# Reading a helix and a strand: an antibody on a DUF6898 domain

## The site and the starting contacts

One histidine gave this site its character. It sat on a target helix among leucines, lysines and an arginine, and it offered both an aromatic ring and hydrogen-bonding capacity. The target was the DUF6898 domain-containing protein from Rhodospirillales, and the binder was an antibody Fv made of a heavy-chain and a light-chain variable domain. Structures and outcomes alike were computed, not measured: each verdict on binding was drawn from how favourable the interface looked in a predicted structure.

Target sequence: MAGDIDVGEVLFEFIRVGNAVKVTAFHVPTLTEISIVGARGASEAHLKLLGLKRLEYVLAKQRGEG

Starting design: VH: QVQLQESGPGLVKPSETLSLTCTVSGGSISLSYYSLGWIRQPPGKGLEWIGSIDPVLIAYYNPSLKSRVTISVDTSKNQFSLKMNSMTAADTAVYYCARDRDGDSDGNPYFLLTAIGYWGQGTLVTVSS VL: QSALTQPPSVSGAPGQRVAISCTGSSANSGFSDYYHWYQQLPRTAPKLLIYGNNKRPSGVPDRFSGSQSGTSASLVITGLQPEDEADYFCQSLDLSLFAMVFGTGTKVTVL

The two are predicted to dock like this:
Amino acid sequence: MAGDIDVGEVLFEFIRVGNAVKVTAFHVPTLTEISIVGARGASEAHLKLLGLKRLEYVLAKQRGEG
Amino acid sequence: QVQLQESGPGLVKPSETLSLTCTVSGGSISLSYYSLGWIRQPPGKGLEWIGSIDPVLIAYYNPSLKSRVTISVDTSKNQFSLKMNSMTAADTAVYYCARDRDGDSDGNPYFLLTAIGYWGQGTLVTVSS
Amino acid sequence: QSALTQPPSVSGAPGQRVAISCTGSSANSGFSDYYHWYQQLPRTAPKLLIYGNNKRPSGVPDRFSGSQSGTSASLVITGLQPEDEADYFCQSLDLSLFAMVFGTGTKVTVL
Repeated sequence: MAGDIDVGEVLFEFIRVGNAVKVTAFHVPTLTEISIVGARGASEAHLKLLGLKRLEYVLAKQRGEG
Repeated sequence: QVQLQESGPGLVKPSETLSLTCTVSGGSISLSYYSLGWIRQPPGKGLEWIGSIDPVLIAYYNPSLKSRVTISVDTSKNQFSLKMNSMTAADTAVYYCARDRDGDSDGNPYFLLTAIGYWGQGTLVTVSS
Repeated sequence: QSALTQPPSVSGAPGQRVAISCTGSSANSGFSDYYHWYQQLPRTAPKLLIYGNNKRPSGVPDRFSGSQSGTSASLVITGLQPEDEADYFCQSLDLSLFAMVFGTGTKVTVL
């Protein structure tokens, strides 16, 4: 493990909005939902990683880690 | 608190490559959840976004500059850098490094939709023979 | 090339109200709904003044306010003070290019 936070199960939804993509990540263990906007040409893997990074940030804030 | 400091040459010859480095203190780039970017301002003129690198280290560039710009990160030195090829007099400007503001609880900042919260002091780069 | 157009200058006497517009090109510009504003005092780096259309960072006086409607945003300064004499830039994201765009800038002069 490279020291990344293991966030558990995450469900993703991708919605095209013009030339952008709204990526919604739902964190199953905490019922936390976040959204980000990515470029339409970005790979699905890239968009999932961005969504996960955003989710890690929000979960850290919920625990007071900042 | 997070602080940004630009470093690099103040004078570049036409056709040569500009190389600037931004050193981040008060926070680790490797643990950052924020984008890092470069913005320039020709003397007496407005602000122009050059490019940014996202929290998963993918770079995005101003389309007008994309062919000659590279942004990279050195996490071991807590630095990120700008390289801009084929410099001309039109590229004379103050160059700023930048980072997103911290997010707030009710506003989930979309990547690149977040305001810039931290600016370096700026470094003047003059392109002349 | 996307553009956010601002008036080149506005002026007012101390205590007065000034407003600065920030207008995207037509509805096809594709800017996000989020507009930010930066104040740049002479010979200094820009400083975040308003984010997310209407929110003030800690330390920004409440005489600065922002709003957004459609492809336009507005910064209002009430109770104008001499220290407000500066350049002001709006900023948003062009969603079609996925590129940050700064407004053309407005110089505020206090008479």

Residues are numbered sequentially along each chain, not by an antibody scheme.

The histidine was target H46. In the starting model, heavy-chain D54 hydrogen-bonded to it and also touched target L50, while heavy-chain Y60 made a second hydrogen bond to H46 and heavy-chain I58 lay against it. Further along the helix, heavy-chain V56 covered target L49 and L50, and heavy-chain Y33 and P55 met target K53. The backbone of heavy-chain G103 hydrogen-bonded to target Y57. On the neighbouring strands, heavy-chain Y110 met target V37, light-chain L95 met target A20, and light-chain F98 covered target V37, G38 and A39.

## The third loops and the strand face

Trial 1 combined heavy-chain N108→L and L113→W with light-chain L95→Y. Predicted binding was unchanged, so the starting design remained the best design so far. Light-chain Y95 kept the contact with target A20 and added one with V37. Heavy-chain N108 had made only a slight contact with target S35, which L108 lost, and residue 113 had no steady contact before or after. The contacts don't show why the extra reach of Y95 brought no computed gain.

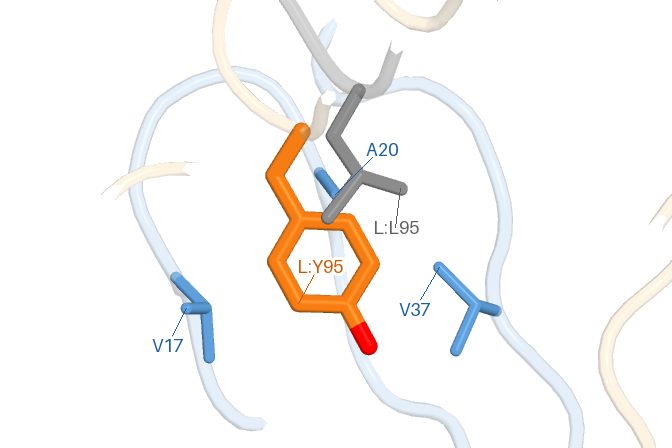
Close-up of light-chain L95→Y near target V17, A20 and V37, with the old side chain in gray, the new one in orange and the target's residues in blue. These views use one predicted model apiece and draw its polar contacts as dashes; some don't hold up in repeat predictions, and the text doesn't count them.

Trial 2 brought together heavy-chain V56→F and P109→Y and light-chain F98→S. The modelled interface deteriorated sharply, and the mutations were dropped. V56 had rested on target L49 and L50, and F98 on V37, G38 and A39; P109 had no steady contact. The new complex was not placed reliably enough for its contacts to be read. Exchanging an aromatic ring for a small polar serine probably suited the nonpolar strand poorly, but the trial could not separate that from the other two changes.

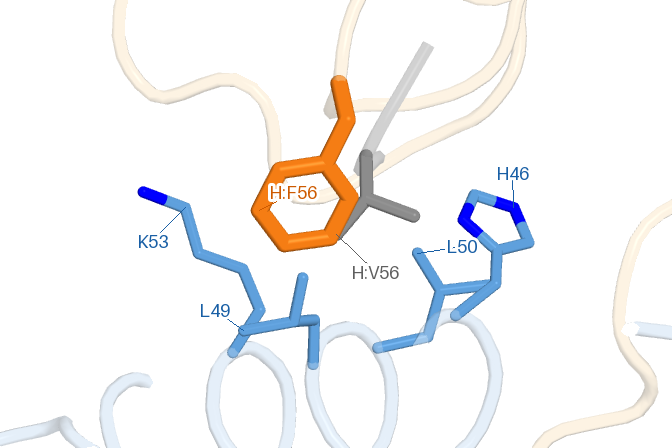
Close-up of heavy-chain V56→F, with target H46, L49, L50 and K53.

Trial 3 tested heavy-chain P109→I alone. It was predicted to bind about as well as before, and P109 was kept. The proline had made no steady contact, whereas I109 lay against target R54, and heavy-chain F111 gained a contact with target L50. Isoleucine can rest against the nonpolar part of an arginine side chain, yet the contacts leave unexplained why these additions did not count for more.

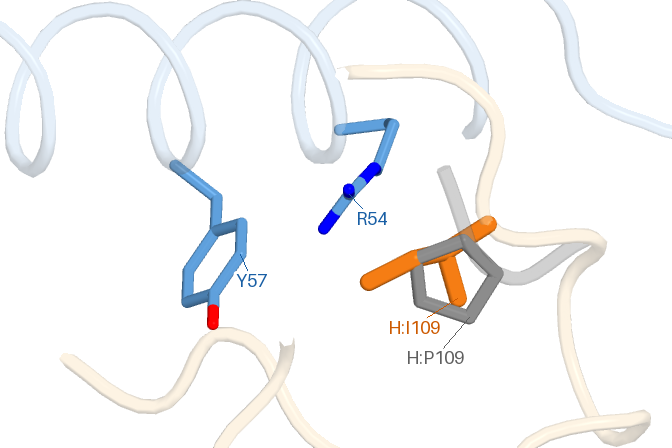
Close-up of heavy-chain P109→I, with target R54 and Y57.

## The second heavy-chain loop on the helix

Trial 4 joined three heavy-chain mutations, S32→N, D54→P and V56→Y. Computed binding went down by a large margin, and the best design so far stood. Before the change, D54 hydrogen-bonded to target H46 and touched L50, V56 covered L49 and L50, and S32 only grazed K53. No dependable placement emerged afterwards. A proline side chain cannot replace the hydrogen bond of an aspartate, which may have contributed, though the blame cannot be divided among the three.

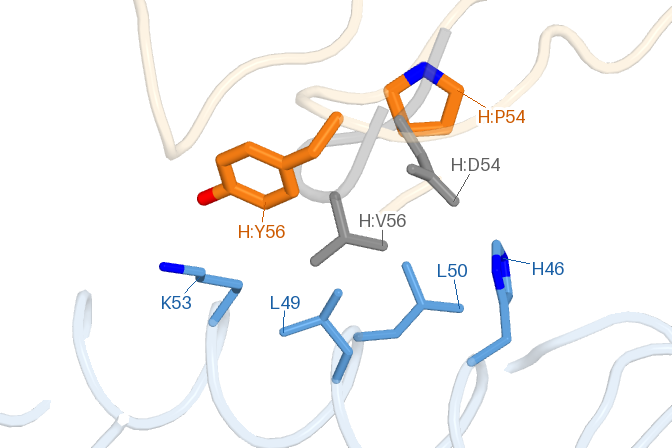
Close-up of heavy-chain V56→Y and D54→P, with target H46, L49, L50 and K53.

Trial 5 paired heavy-chain I58→F and N108→D with light-chain M100→Y. Predicted binding held level, and none of the three was carried forward. F58 kept the contact with target H46 that I58 had made, plausibly because both side chains offer nonpolar surface to the histidine ring. D108 lost the slight contact of N108 with target S35, and light-chain residue 100 touched nothing steadily in either form. Heavy-chain F111 took up target V37 as Y110 let it go.

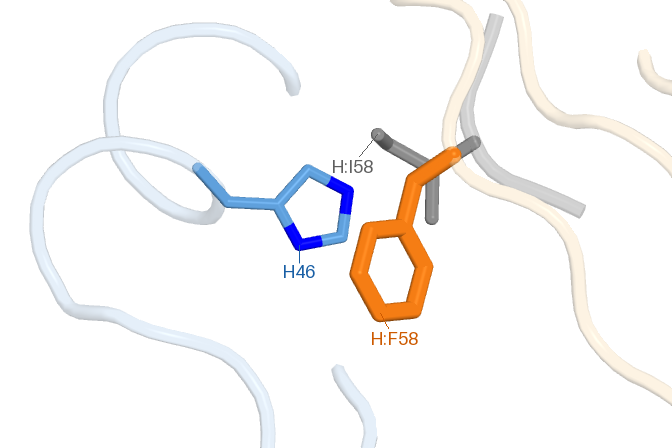
Close-up of heavy-chain I58→F, with target H46.

Trial 6 changed only heavy-chain V56→P. The design was predicted to bind far worse, and V56 stayed. The valine had covered target L49 and L50; with proline, the model gave no trustworthy arrangement. Because nothing else changed, the loss belonged to this mutation. Proline's rigid ring probably restricted the loop in a way valine did not.

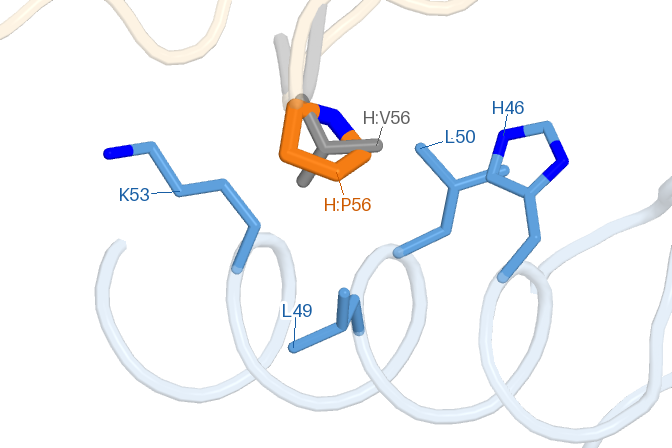
Close-up of heavy-chain V56→P, laid onto the earlier design's pose, with target H46, L49, L50 and K53.

Trial 7 replaced heavy-chain P55 with glycine, P55→G. Predicted binding was reduced, though less drastically than in trial 6, and the proline was retained. P55 had rested on target K53. Glycine has no side chain to offer that lysine and makes a loop more flexible, a likely reason for the fall, although the new complex was too uncertain for its contacts to be read.

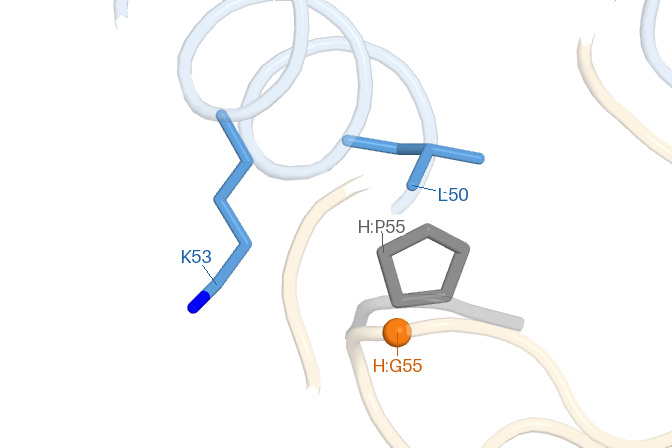
Close-up of heavy-chain P55→G, with target L50 and K53.

## The first loops and their surroundings

Trial 8 made the single heavy-chain mutation Y33→F. The modelled interface improved greatly, and F33 entered the best design so far. Y33 had met only target K53; F33 touched I36, K53, R54 and Y57, and heavy-chain F111 gained a contact with V37. The two side chains differ by one hydroxyl group, so a less polar ring appeared to fit better among the nonpolar portions of these target residues.

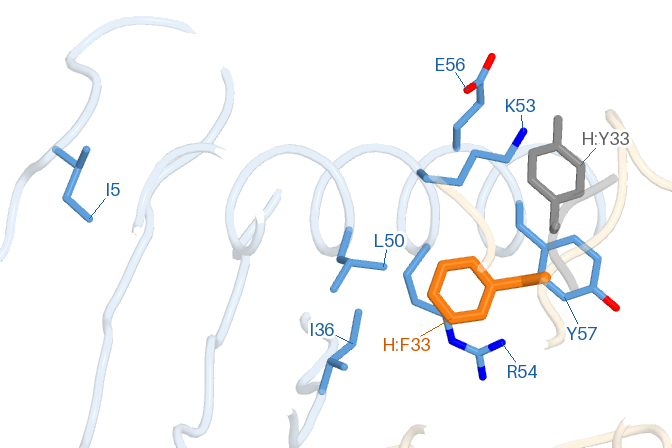
Close-up of heavy-chain Y33→F, with target I5, I36, L50, K53, R54, E56 and Y57.

Trial 9 set heavy-chain V56→S and N108→S beside light-chain F98→L. Computed binding dropped steeply, and all three were set aside. In the best design so far, V56 covered target L49, L50 and K53, the N108 side chain hydrogen-bonded to the backbone of S35, and F98 lay on G38 and A39. None of these contacts could be confirmed afterwards, as the placement was unreliable. A small polar serine was probably a poor partner for two leucines, but the three effects remained entangled.

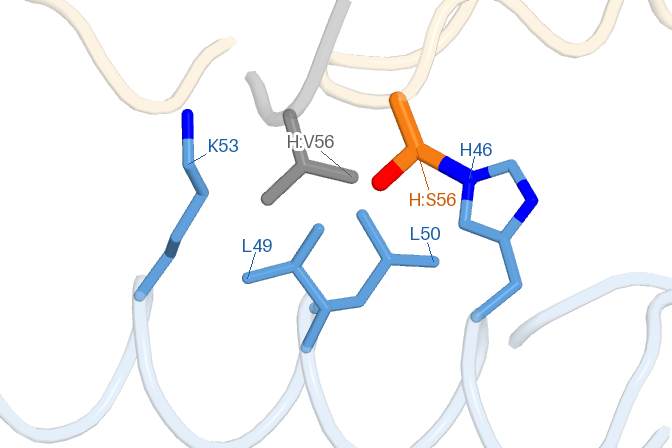
Close-up of heavy-chain V56→S, with target H46, L49, L50 and K53.

Trial 10 altered one light-chain residue, F31→L. It was predicted to bind better, and L31 was carried forward. Neither the phenylalanine nor the leucine made a steady contact with the target, and no other contact was seen to change. The improvement belonged to this mutation, but the contacts offer no explanation for it.

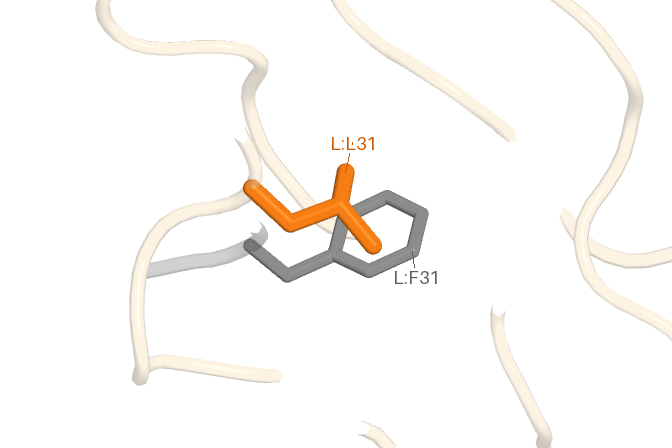
Close-up of light-chain F31→L, with no target residue close enough to be drawn.

## Heavy-chain residues 55 and 56 against the leucines

Trial 11 introduced heavy-chain V56→L by itself. Predicted binding was much reduced, and V56 was restored. Yet L56 kept target L49, L50 and K53 and added H46, while heavy-chain F33 and P55 both gained L50, and P55 also gained K53. Against this, D54 lost L50, and heavy-chain D104 lost a salt bridge with target R54 and a hydrogen bond to Y57. With gains and losses side by side, the contacts did not settle the cause.

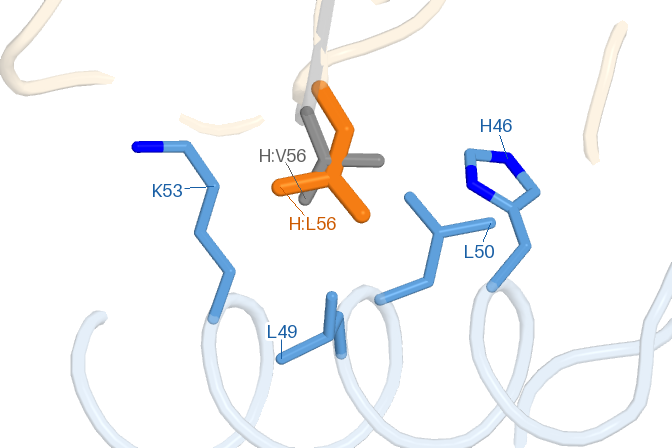
Close-up of heavy-chain V56→L as the only mutation, with target H46, L49, L50 and K53.

Trial 12 repeated heavy-chain V56→L, now with heavy-chain N108→D and light-chain Y34→G. This time the modelled interface improved, and all three mutations joined the best design so far. L56 made the same contacts as in trial 11, and the same D104 contacts were lost. The N108 side chain had hydrogen-bonded to the backbone of target E33 and S35 and touched I34; D108 came only lightly near S35 and R54. Light-chain residue 34 had no steady contact in either form. The benefit therefore depended on the company L56 kept. An acidic residue near R54 is a reasonable match of charge, but the trial did not show whether D108, G34 or both mattered.

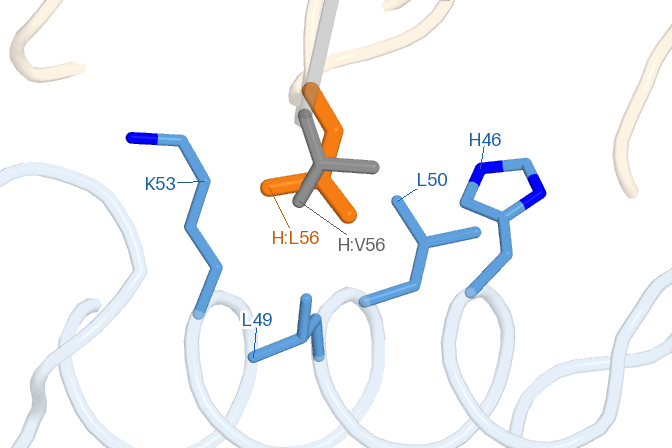
Close-up of heavy-chain V56→L, made together with two other mutations, with target H46, L49, L50 and K53.

Trial 13 combined heavy-chain P55→F and P109→S with light-chain S96→H. Computed binding went down heavily, and the earlier residues were kept. F55 still touched target L50 and K53, S109 made only slight contacts, and the backbone of light-chain H96 hydrogen-bonded to target N19. Light-chain L31 also gained V21 and K22. Meanwhile heavy-chain F33 lost L50, L56 lost K53, and D106 lost V58. The bulk of F55 may have disturbed its neighbours, but no single mutation could be held responsible.

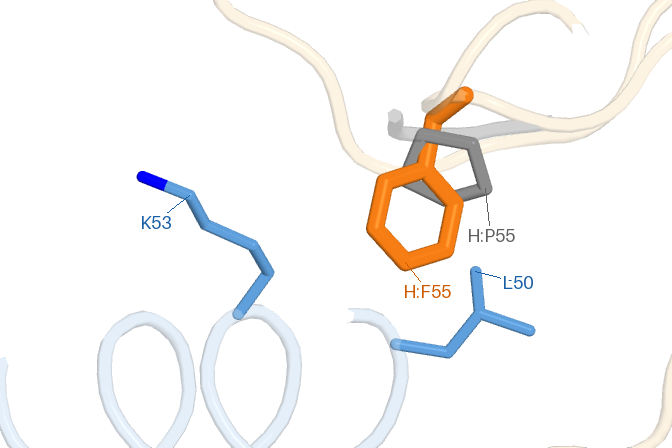
Close-up of heavy-chain P55→F, with target L50 and K53.

## The third heavy-chain loop and the target's lysines

Trial 14 placed an arginine at heavy-chain position 109, P109→R. The result was predicted to be far worse, and the proline stayed. P109 had lightly approached target K22, S35 and V37. R109 put a positive charge close to that of K22, and repulsion between them is the likeliest reason for the loss. Nearby, the salt bridge to target K61 passed from heavy-chain D106 to D104, D106 also left V58, and D108 gained contacts with E33 and I34.

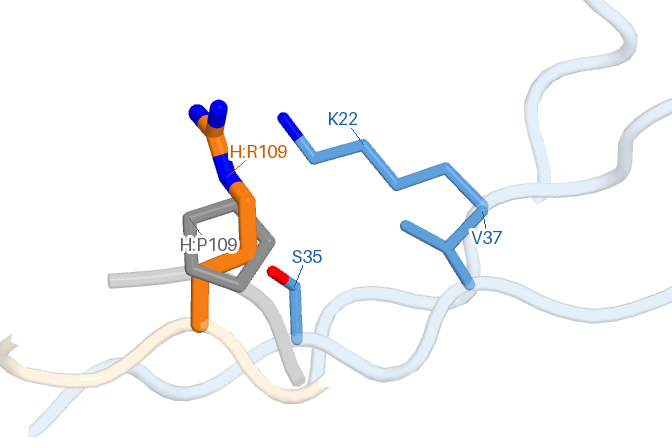
Close-up of heavy-chain P109→R, with target K22, S35 and V37.

Trial 15 gathered heavy-chain P55→I, D106→K and P109→G. Here too the modelled interface deteriorated severely, and nothing was carried forward. D106 had formed a salt bridge with target K61 and touched V58; K106 had no steady contact, as might be expected of a lysine facing another lysine. I55 kept K53 but lost L50, and G109 made only slight contacts. The whole binder shifted on the target, costing the backbone hydrogen bond between heavy-chain L112 and target V37 and the contact of light-chain L31 with A20. The three mutations could not be judged separately.

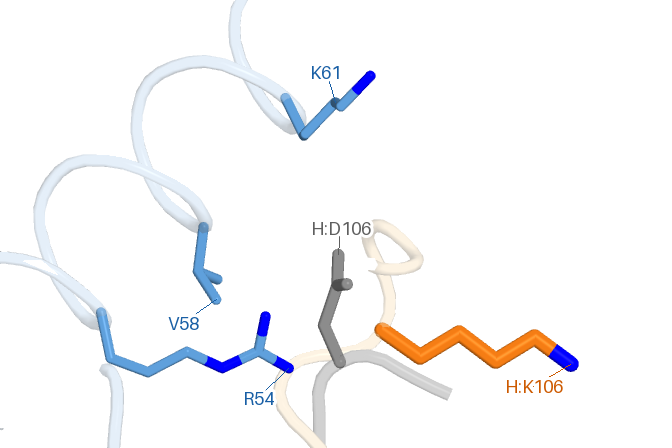
Close-up of heavy-chain D106→K, with target R54, V58 and K61.

## The first heavy-chain loop beside the helix

Trial 16 tested heavy-chain F33→D alone. Predicted binding fell far below that of the best design so far, and F33 remained. The phenylalanine had touched target L50, K53, R54 and Y57; D33 only skimmed the last three, and heavy-chain L56 lost K53. Aspartate's charge is opposite to that of K53 and R54, but this apparently did not make up for the lost aromatic surface.

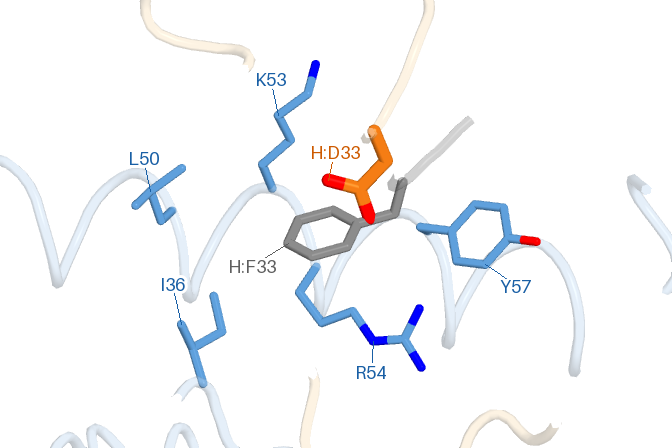
Close-up of heavy-chain F33→D, with target I36, L50, K53, R54 and Y57.

Trial 17 united three heavy-chain mutations, F33→Y, Y34→W and Y110→Q. The combination was predicted to bind worse, and it was not adopted. Y33 met target K53, E56 and Y57 but no longer L50 or R54. W34 gained Y57, and Q110 preserved both the backbone hydrogen bonds to S35 and V37 and the contacts with I36 and R54. Elsewhere, heavy-chain L112 lost L50. Restoring the tyrosine hydroxyl at position 33 may have hurt, in keeping with trial 8, but its share was not isolated.

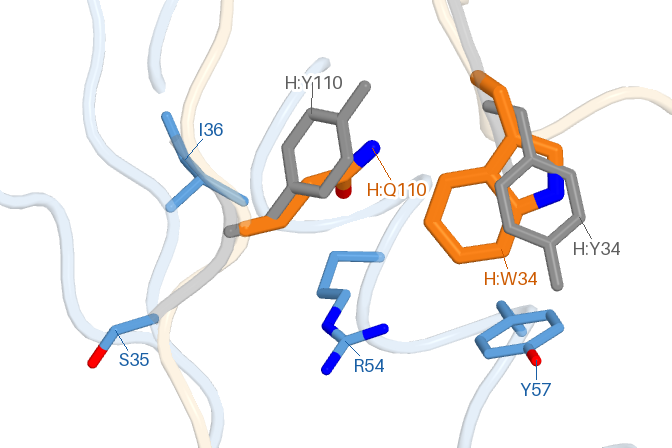
Close-up of heavy-chain Y110→Q and Y34→W, with target S35, I36, R54 and Y57.

The overall best was the design from trial 12. It carried heavy-chain F33, L56 and D108 and light-chain L31 and G34, and its computed binding was far better than that of the start.

Final design: VH: QVQLQESGPGLVKPSETLSLTCTVSGGSISLSFYSLGWIRQPPGKGLEWIGSIDPLLIAYYNPSLKSRVTISVDTSKNQFSLKMNSMTAADTAVYYCARDRDGDSDGDPYFLLTAIGYWGQGTLVTVSS VL: QSALTQPPSVSGAPGQRVAISCTGSSANSGLSDGYHWYQQLPRTAPKLLIYGNNKRPSGVPDRFSGSQSGTSASLVITGLQPEDEADYFCQSLDLSLFAMVFGTGTKVTVL

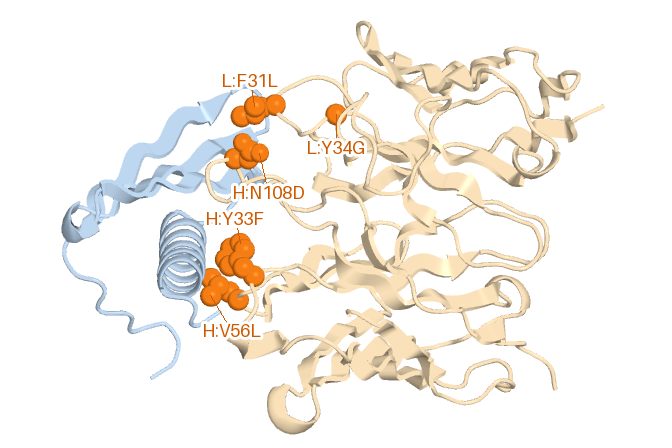
The whole final complex, with the target in pale blue, the binder in pale orange and the side chains that differ from the start as orange spheres.

## What this target wants from a binder

On the helix, the predictions favored nonpolar surface framed by well-placed acids. Heavy-chain position 33 gave the clearest lesson: phenylalanine was preferred to tyrosine and far preferred to aspartate, each in a single-mutation test. Position 56 favored an aliphatic side chain over L49 and L50. Proline failed there alone, and phenylalanine, tyrosine and serine failed only in company. Leucine succeeded only with D108 and G34 present, so it should not be treated as a free improvement on valine.

Proline was the best choice seen at position 55, beside K53; glycine was worse alone, while phenylalanine and isoleucine fell within combinations. D54 served H46, and D106 served K61. Keeping both acids is prudent, though their replacements were never tested alone. Position 58 needed nonpolar contact with H46 and seemed to tolerate either isoleucine or phenylalanine.

On the strands, the final model relied on the heavy-chain backbone at Y110 and L112, on F111 against V37, and on light-chain L31 and F98. Position 109 accepted isoleucine in the starting design without gain, but arginine near K22 was strongly disfavored. The predictions therefore advise against adding positive charge near the target's lysines, putting polar groups where the leucines need cover, and assuming that more contacts mean better binding.